# Editing a nanobody against bacterial structural protein P5

The starting design is a 120-residue nanobody, and its target is structural protein P5 from bacteria, or possibly one domain of it. Every structure and outcome here is computed, so better and worse refer to predictions and never to measured affinities.

Target sequence: MDRMPRGIRNNNPGNIRHGEDWKGLAEDQPDDAFCTFVDPQYGIRAMGRVLLNYQRRHGINTVEGIVNRWAPPVENDTGAYVAHVAQRLGVNAEEPIVVTEHLEDLVTALIVHENGVNPYDVEVIMEGCQMARV

Starting nanobody: EVQLVESGGGLVQPGGSLRLSCTTSTSFFRSYLMGWYRQAPGKQRELVASISGDGGTDYADSMKGRFTISRDNARNTVFLEMNNLTTEDTAVYYCNAKLGERVLNDKEYWGQGTQVTVSS

Residues are numbered sequentially along each chain, without an antibody numbering scheme.

All three binding loops touch the target in the starting model. In CDR1, the binder's Phe28, Arg30 and Ser31 meet the target's loops at Arg17 to Gly19 and at Asp32 and Ala33. In CDR2, Ser52 and Asp54 lie near the target's Glu75. CDR3, from Glu101 to Asp106, reaches both loops and helices, including the target's Trp22, Asn53, Trp70 and Glu114.

A script chooses the edits, and each trial is made on the incumbent, the best design so far. Edited positions always belong to the binder.

## Phe28Leu/Asp54Ala

Say we engineer Phe28Leu/Asp54Ala into the binder. Gain, loss, or no real change in binding?

Prediction: Loss.

In CDR1, Phe28 lies against the target's His18 and Gly19, which the smaller leucine only grazes. In CDR2, alanine removes Asp54's salt bridge to the target's Arg17, along with a like-charge approach to Glu75. The binder's Arg30 also leaves the target's Ala33. Either edit could be responsible, and neither is kept.

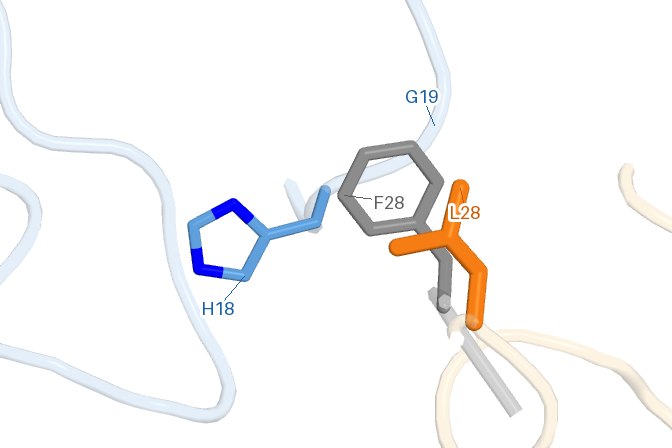
Phe28Leu beside the target's His18 and Gly19, with the old side chain gray, the new one orange and target residues blue. Dashes in these pictures mark polar contacts in a single prediction; the discussion ignores those that don't recur across predictions.

## Arg102His/Leu104Ile

Is Arg102His/Leu104Ile likely to harm binding?

Prediction: Yes, likely very harmful.

Both residues are well connected in CDR3. Arg102 forms a salt bridge with the target's Glu114, rests on Trp70 and hydrogen-bonds to the backbone of Gly14 and Trp70. Leu104 nestles among the target's Trp22, Arg49, Val50 and Asn53.

The edited binder cannot be placed reliably, so there are no new contacts to read. Histidine is shorter and mostly uncharged, while isoleucine branches closer to the backbone, and either could spoil the fit. The starting design stays.

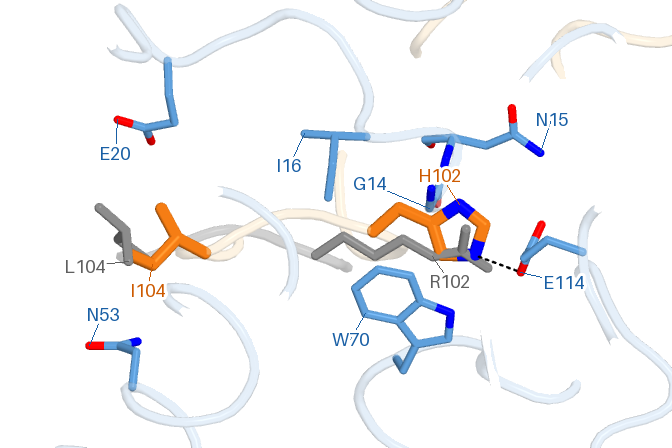
Arg102His/Leu104Ile with the target's Gly14, Glu20, Asn53, Trp70 and Glu114.

## Ser31Gln

Does Ser31Gln turn this into a better or a worse binder?

Prediction: A much worse binder.

Ser31 in CDR1 sits against the target's Arg17 and hydrogen-bonds to the backbone of His18. With glutamine, the model finds no trustworthy binding arrangement. A longer side chain may not fit where a small hydroxyl reaches the target's backbone. The edit is dropped.

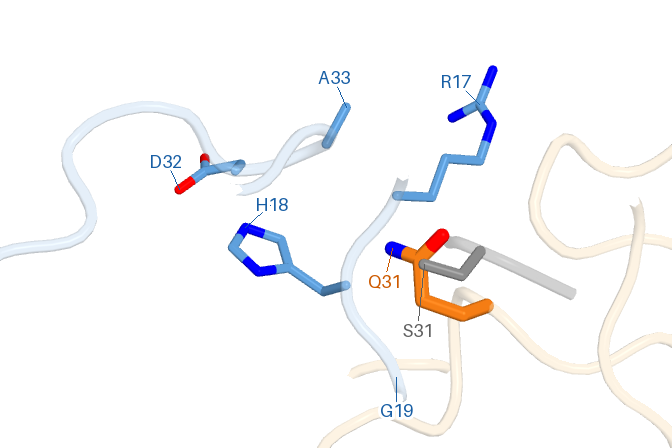
Ser31Gln near the target's Arg17, His18 and Ala33.

## Glu101Asp

If Glu101Asp goes into the binder, is the complex more or less stable?

Prediction: About equally stable.

Shortening this CDR3 acid loses its salt bridge to the target's Arg17, while it still touches Pro72 and stays near the negative Glu75. Elsewhere, the binder's Leu33 picks up the target's Val74. Either the bridge is worth little or the new packing offsets it. The incumbent is unchanged.

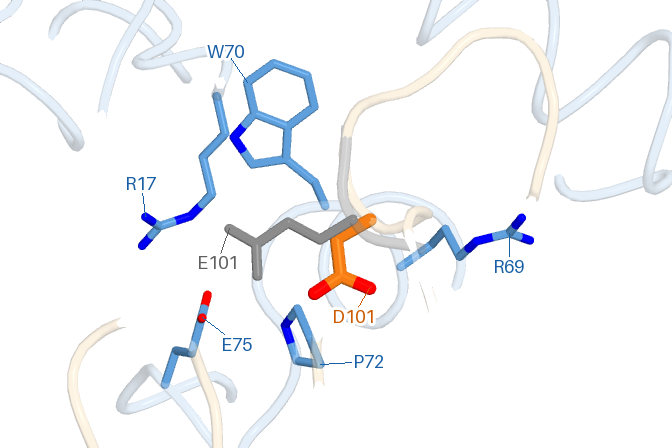
Glu101Asp among the target's Arg17, Pro72 and Glu75.

## Ser31Glu/Gly100Tyr

If we introduce Ser31Glu/Gly100Tyr, should we expect the binder to improve?

Prediction: No, expect a large decline.

Glu31 gains a salt bridge to the target's Arg17 but gives up serine's bond to the His18 backbone. Next door, the binder's Arg30 loses the target's Asp32 and Ala33, although Leu33 gains Val74. In CDR3, Tyr100 adds bulk yet only brushes the target's Tyr54 and Arg69. A disturbed CDR1 is a plausible cause, but the tyrosine may contribute. Both edits are discarded.

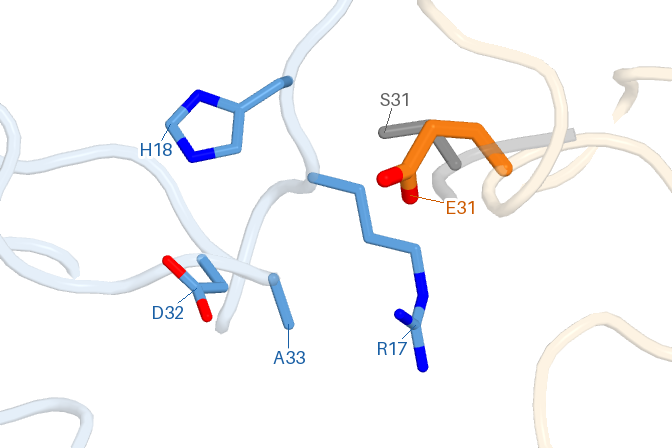
Ser31Glu with the target's Arg17, His18, Asp32 and Ala33.

## Gly100Thr/Glu101Gly

Suppose we build in Gly100Thr/Glu101Gly. Does binding gain, lose or hold steady?

Prediction: Gain.

Gly100 hardly reaches the target's Arg69, and threonine makes no lasting contact. Gly101 gives up glutamate's salt bridge to the target's Arg17 and its packing on Pro72, but makes a backbone hydrogen bond to Tyr54. It also removes a negative charge near Glu75, which both glutamate and aspartate carry.

Less repulsion and a different backbone fit could each help, though neither edit is tested alone. This pair is carried forward in the new incumbent.

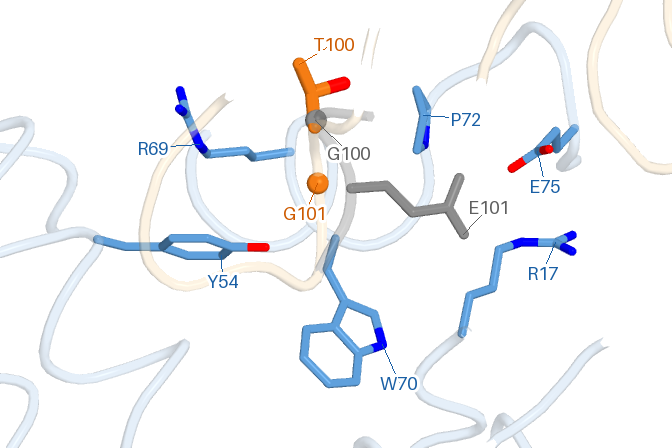
Gly100Thr/Glu101Gly near the target's Arg17, Tyr54, Arg69, Pro72 and Glu75.

## Ser31Asn/Asp58Asn

Is Ser31Asn/Asp58Asn likely to hurt binding?

Prediction: Yes, likely severely.

Asn31 trades the target's Arg17 and His18 for packing and a hydrogen bond at Ala33. Position 58 in CDR2 has no consistent contact either way. Other binder residues feel the change: Phe28 loses the target's Gly19, Arg30 loses Ala33 and Asp54 loses its bridge to Arg17, while Arg102 gains a backbone bond to Arg17. The rearrangement suggests trouble in CDR1, but this pair alone cannot prove it. The incumbent stands.

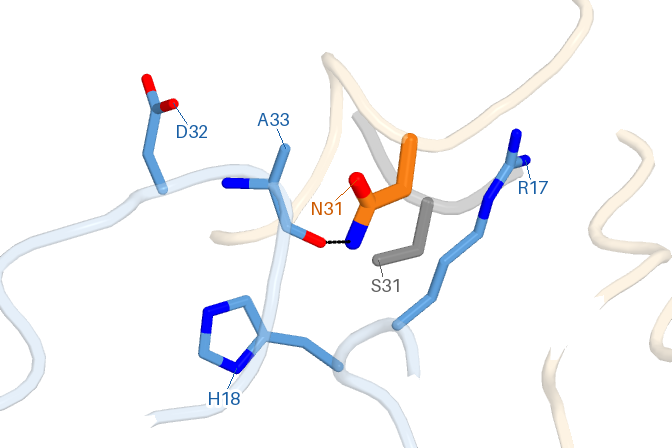
Ser31Asn with the target's Arg17, His18 and Ala33.

## Ser52Thr/Arg102Gln

Would Ser52Thr/Arg102Gln make a better or a worse binder?

Prediction: A worse binder.

In the incumbent, Ser52 hydrogen-bonds to the target's Glu75, whereas threonine only rests against it. Gln102 keeps bonds to the target's Gly14 and Asn15 and adds contacts with Ile16 and Arg17. However, it loses the Glu114 salt bridge and the bond to Trp70's backbone.

A neutral amide cannot reproduce arginine's charge pairing, which may explain the decline, as may the lost bond at position 52. Neither edit survives.

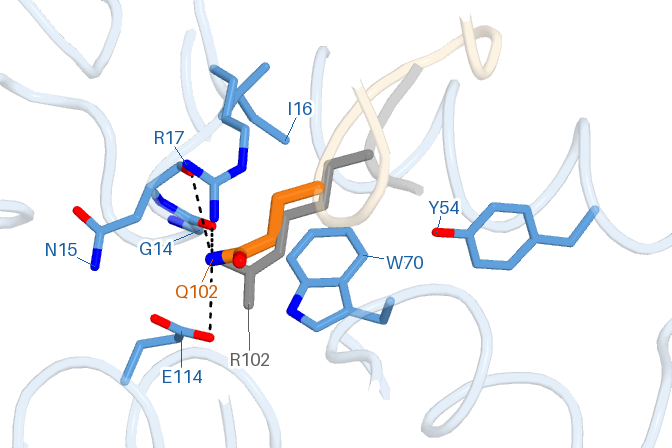
Arg102Gln among the target's Gly14, Asn15, Ile16, Trp70 and Glu114.

## Ser31Asn

With Ser31Asn alone, would the complex be more or less stable?

Prediction: Much less stable.

This time asparagine keeps serine's contacts with the target's Arg17 and His18, and the only loss is between the binder's Val103 and the target's Glu20. The contacts do not explain so large a drop. Still, the trial shows that Ser31Asn is enough to cause one without Asp58Asn. Serine stays.

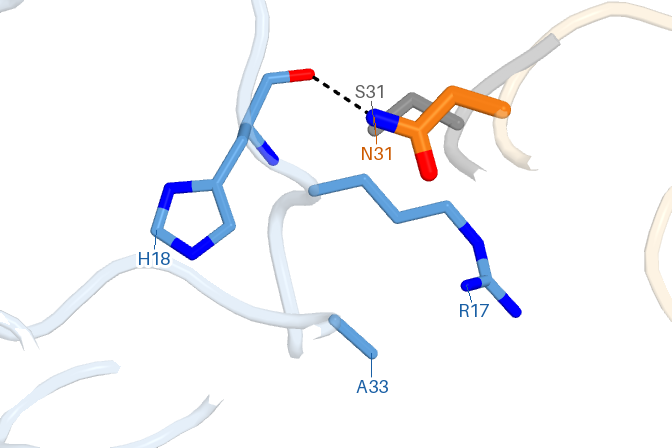
Ser31Asn beside the target's Arg17, His18 and Ala33.

## Arg30Leu/Asn105Phe

Should we expect Arg30Leu/Asn105Phe to improve the binder?

Prediction: Yes, improvement expected.

Arg30 in CDR1 bridges to the target's Asp32 but also approaches the positive Arg6. Leucine removes both charge interactions, lies against Asp32 and Ala33, and makes a backbone hydrogen bond to Arg17. In CDR3, Phe105 replaces asparagine's hydrogen bond to the target's Arg57 with packing, and its backbone bonds to Glu20.

Aromatic rings often sit well against arginine, and relief of repulsion may help too. The credit is shared, and both edits join the incumbent.

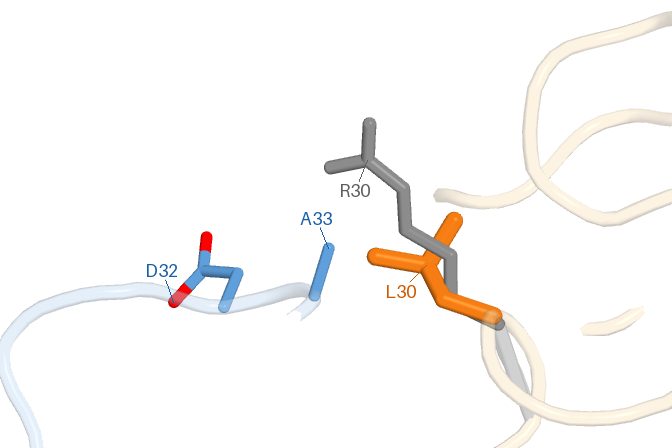
Arg30Leu beside the target's Asp32 and Ala33.

## Phe28Tyr

Say we put Phe28Tyr into the binder. Gain, loss, or no real change?

Prediction: No real change.

Tyrosine covers the target's His18 and Gly19 just as phenylalanine does, and its hydroxyl finds no partner. The ring appears to be the useful part. The incumbent keeps Phe28.

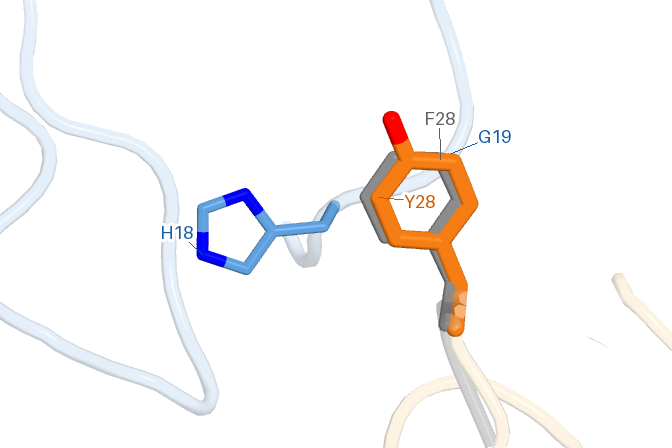
Phe28Tyr against the target's His18 and Gly19.

## Leu99Phe

Is Leu99Phe likely to be harmful to binding?

Prediction: No, likely beneficial.

Leu99 in CDR3 only skims the target's His18 and Gly19, while phenylalanine settles onto Gly19 and Glu20. Glycine leaves the backbone exposed, and a broad, flat ring probably covers it better. This single edit earns the gain and is carried forward.

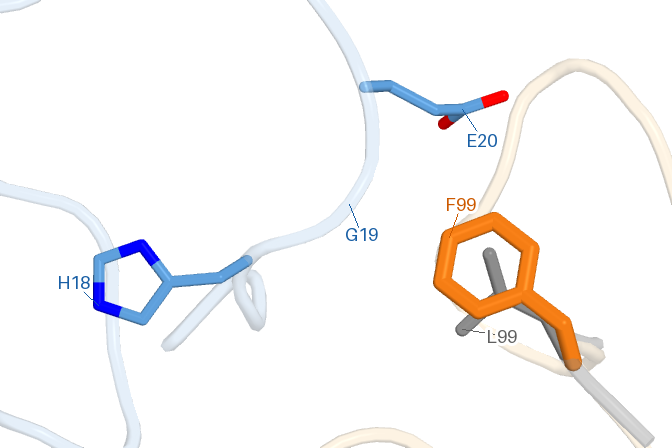
Leu99Phe by the target's His18, Gly19 and Glu20.

## Leu104Thr/Phe105Trp

Does Leu104Thr/Phe105Trp leave us with a better or a worse binder?

Prediction: A worse binder.

Thr104 adds a hydrogen bond to the target's Glu20 and still touches Trp22 and Arg49, but it loses Val50 and Asn53. Trp105 stays on the target's Arg57 while losing the backbone bond to Glu20. A small polar residue probably underfills leucine's site, though tryptophan may share the blame. The incumbent remains.

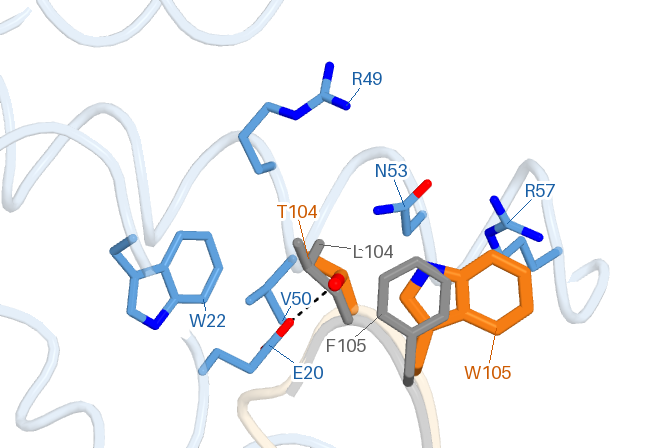
Leu104Thr/Phe105Trp with the target's Glu20, Trp22, Arg49, Val50, Asn53 and Arg57.

## Ser31Arg/Phe105Tyr

If Ser31Arg/Phe105Tyr goes in, does the complex become more or less stable?

Prediction: Much less stable.

Tyr105 preserves phenylalanine's contacts. Arg31 lies against the target's Arg17 and Gly19 but loses the His18 bond, and the binder's Leu30 lets go of the target's Arg17, Asp32 and Ala33. This points to position 31 without isolating it. Both edits are rejected.

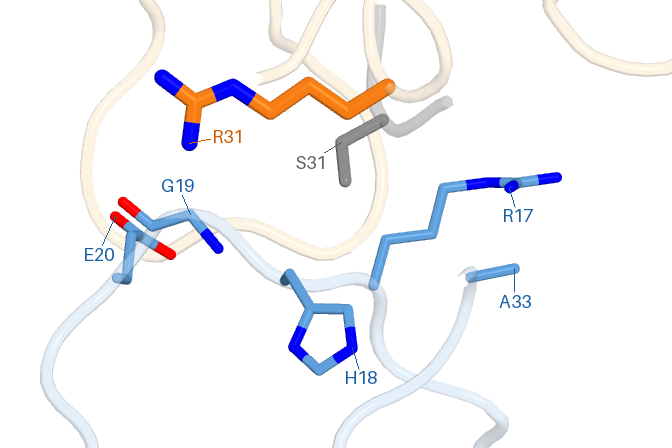
Ser31Arg near the target's Arg17, His18, Gly19 and Ala33.

## Ser31Asp

If we introduce Ser31Asp, should the binder improve?

Prediction: No, expect a steep decline.

Aspartate forms a salt bridge with the target's Arg17, but loses the His18 bond and comes near the negative Glu75. The binder shifts, with Phe28 leaving the target's His18 and Gly19 for Ala33, and Leu30 and Asp54 touching Val74. Every replacement tried at position 31 is larger than serine, so limited room could explain the declines across different charges. The edit is dropped.

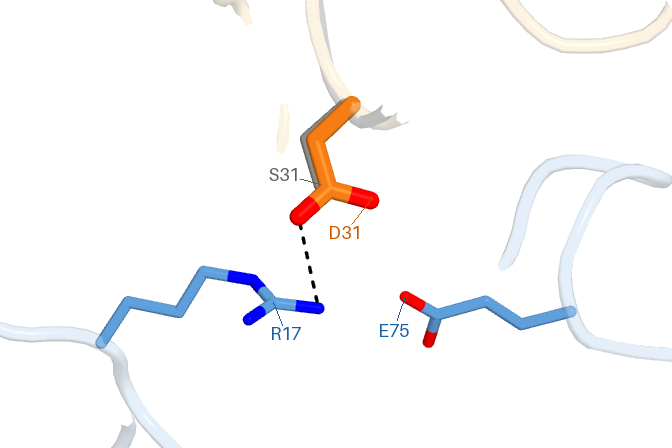
Ser31Asp with the target's Arg17 and Glu75, the old binder overlaid on the new pose.

## The resulting design

The best design carries Arg30Leu/Leu99Phe/Gly100Thr/Glu101Gly/Asn105Phe. It is predicted to be far better than the start, and its interface is modelled with confidence.

Final nanobody: EVQLVESGGGLVQPGGSLRLSCTTSTSFFLSYLMGWYRQAPGKQRELVASISGDGGTDYADSMKGRFTISRDNARNTVFLEMNNLTTEDTAVYYCNAKFTGRVLFDKEYWGQGTQVTVSS

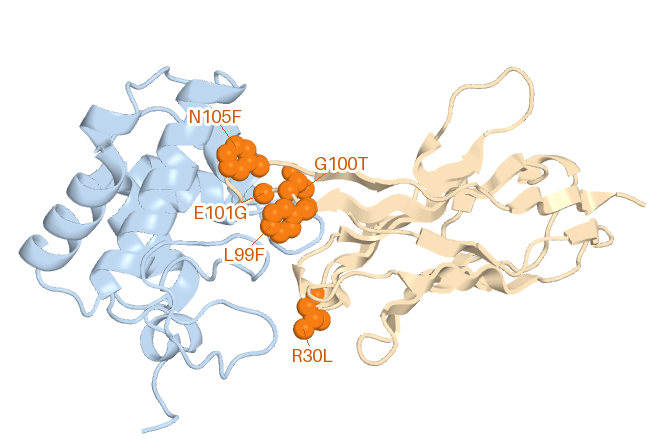
The final complex, with the target pale blue, the binder pale orange and side chains that differ from the start as orange spheres.

## What this target wants

The predictions favor three retained binder residues: a small Ser31 against the target's His18 backbone, a long, positive Arg102 reaching Glu114, and a hydrophobic Leu104 among Trp22, Arg49, Val50 and Asn53. The evidence is firmest for Ser31, since the other two change only in paired edits. The binder's Ser52 and Asp106 add polar links to the target's Glu75 and Arg69.

Around these, the models favor aromatic rings at binder positions 28 and 99, covering the target's loop from His18 to Glu20. They also prefer Leu30 together with Phe105, and Thr100 together with Gly101, pairs that each remove a like-charge approach and add backbone hydrogen bonding.

They disfavor enlarging position 31, and designs that shorten Arg102 or replace Leu104 also fare worse. Salt bridges to the target's Arg17 are an unreliable goal: designs that add one at position 31 decline sharply, and the best predicted design has none.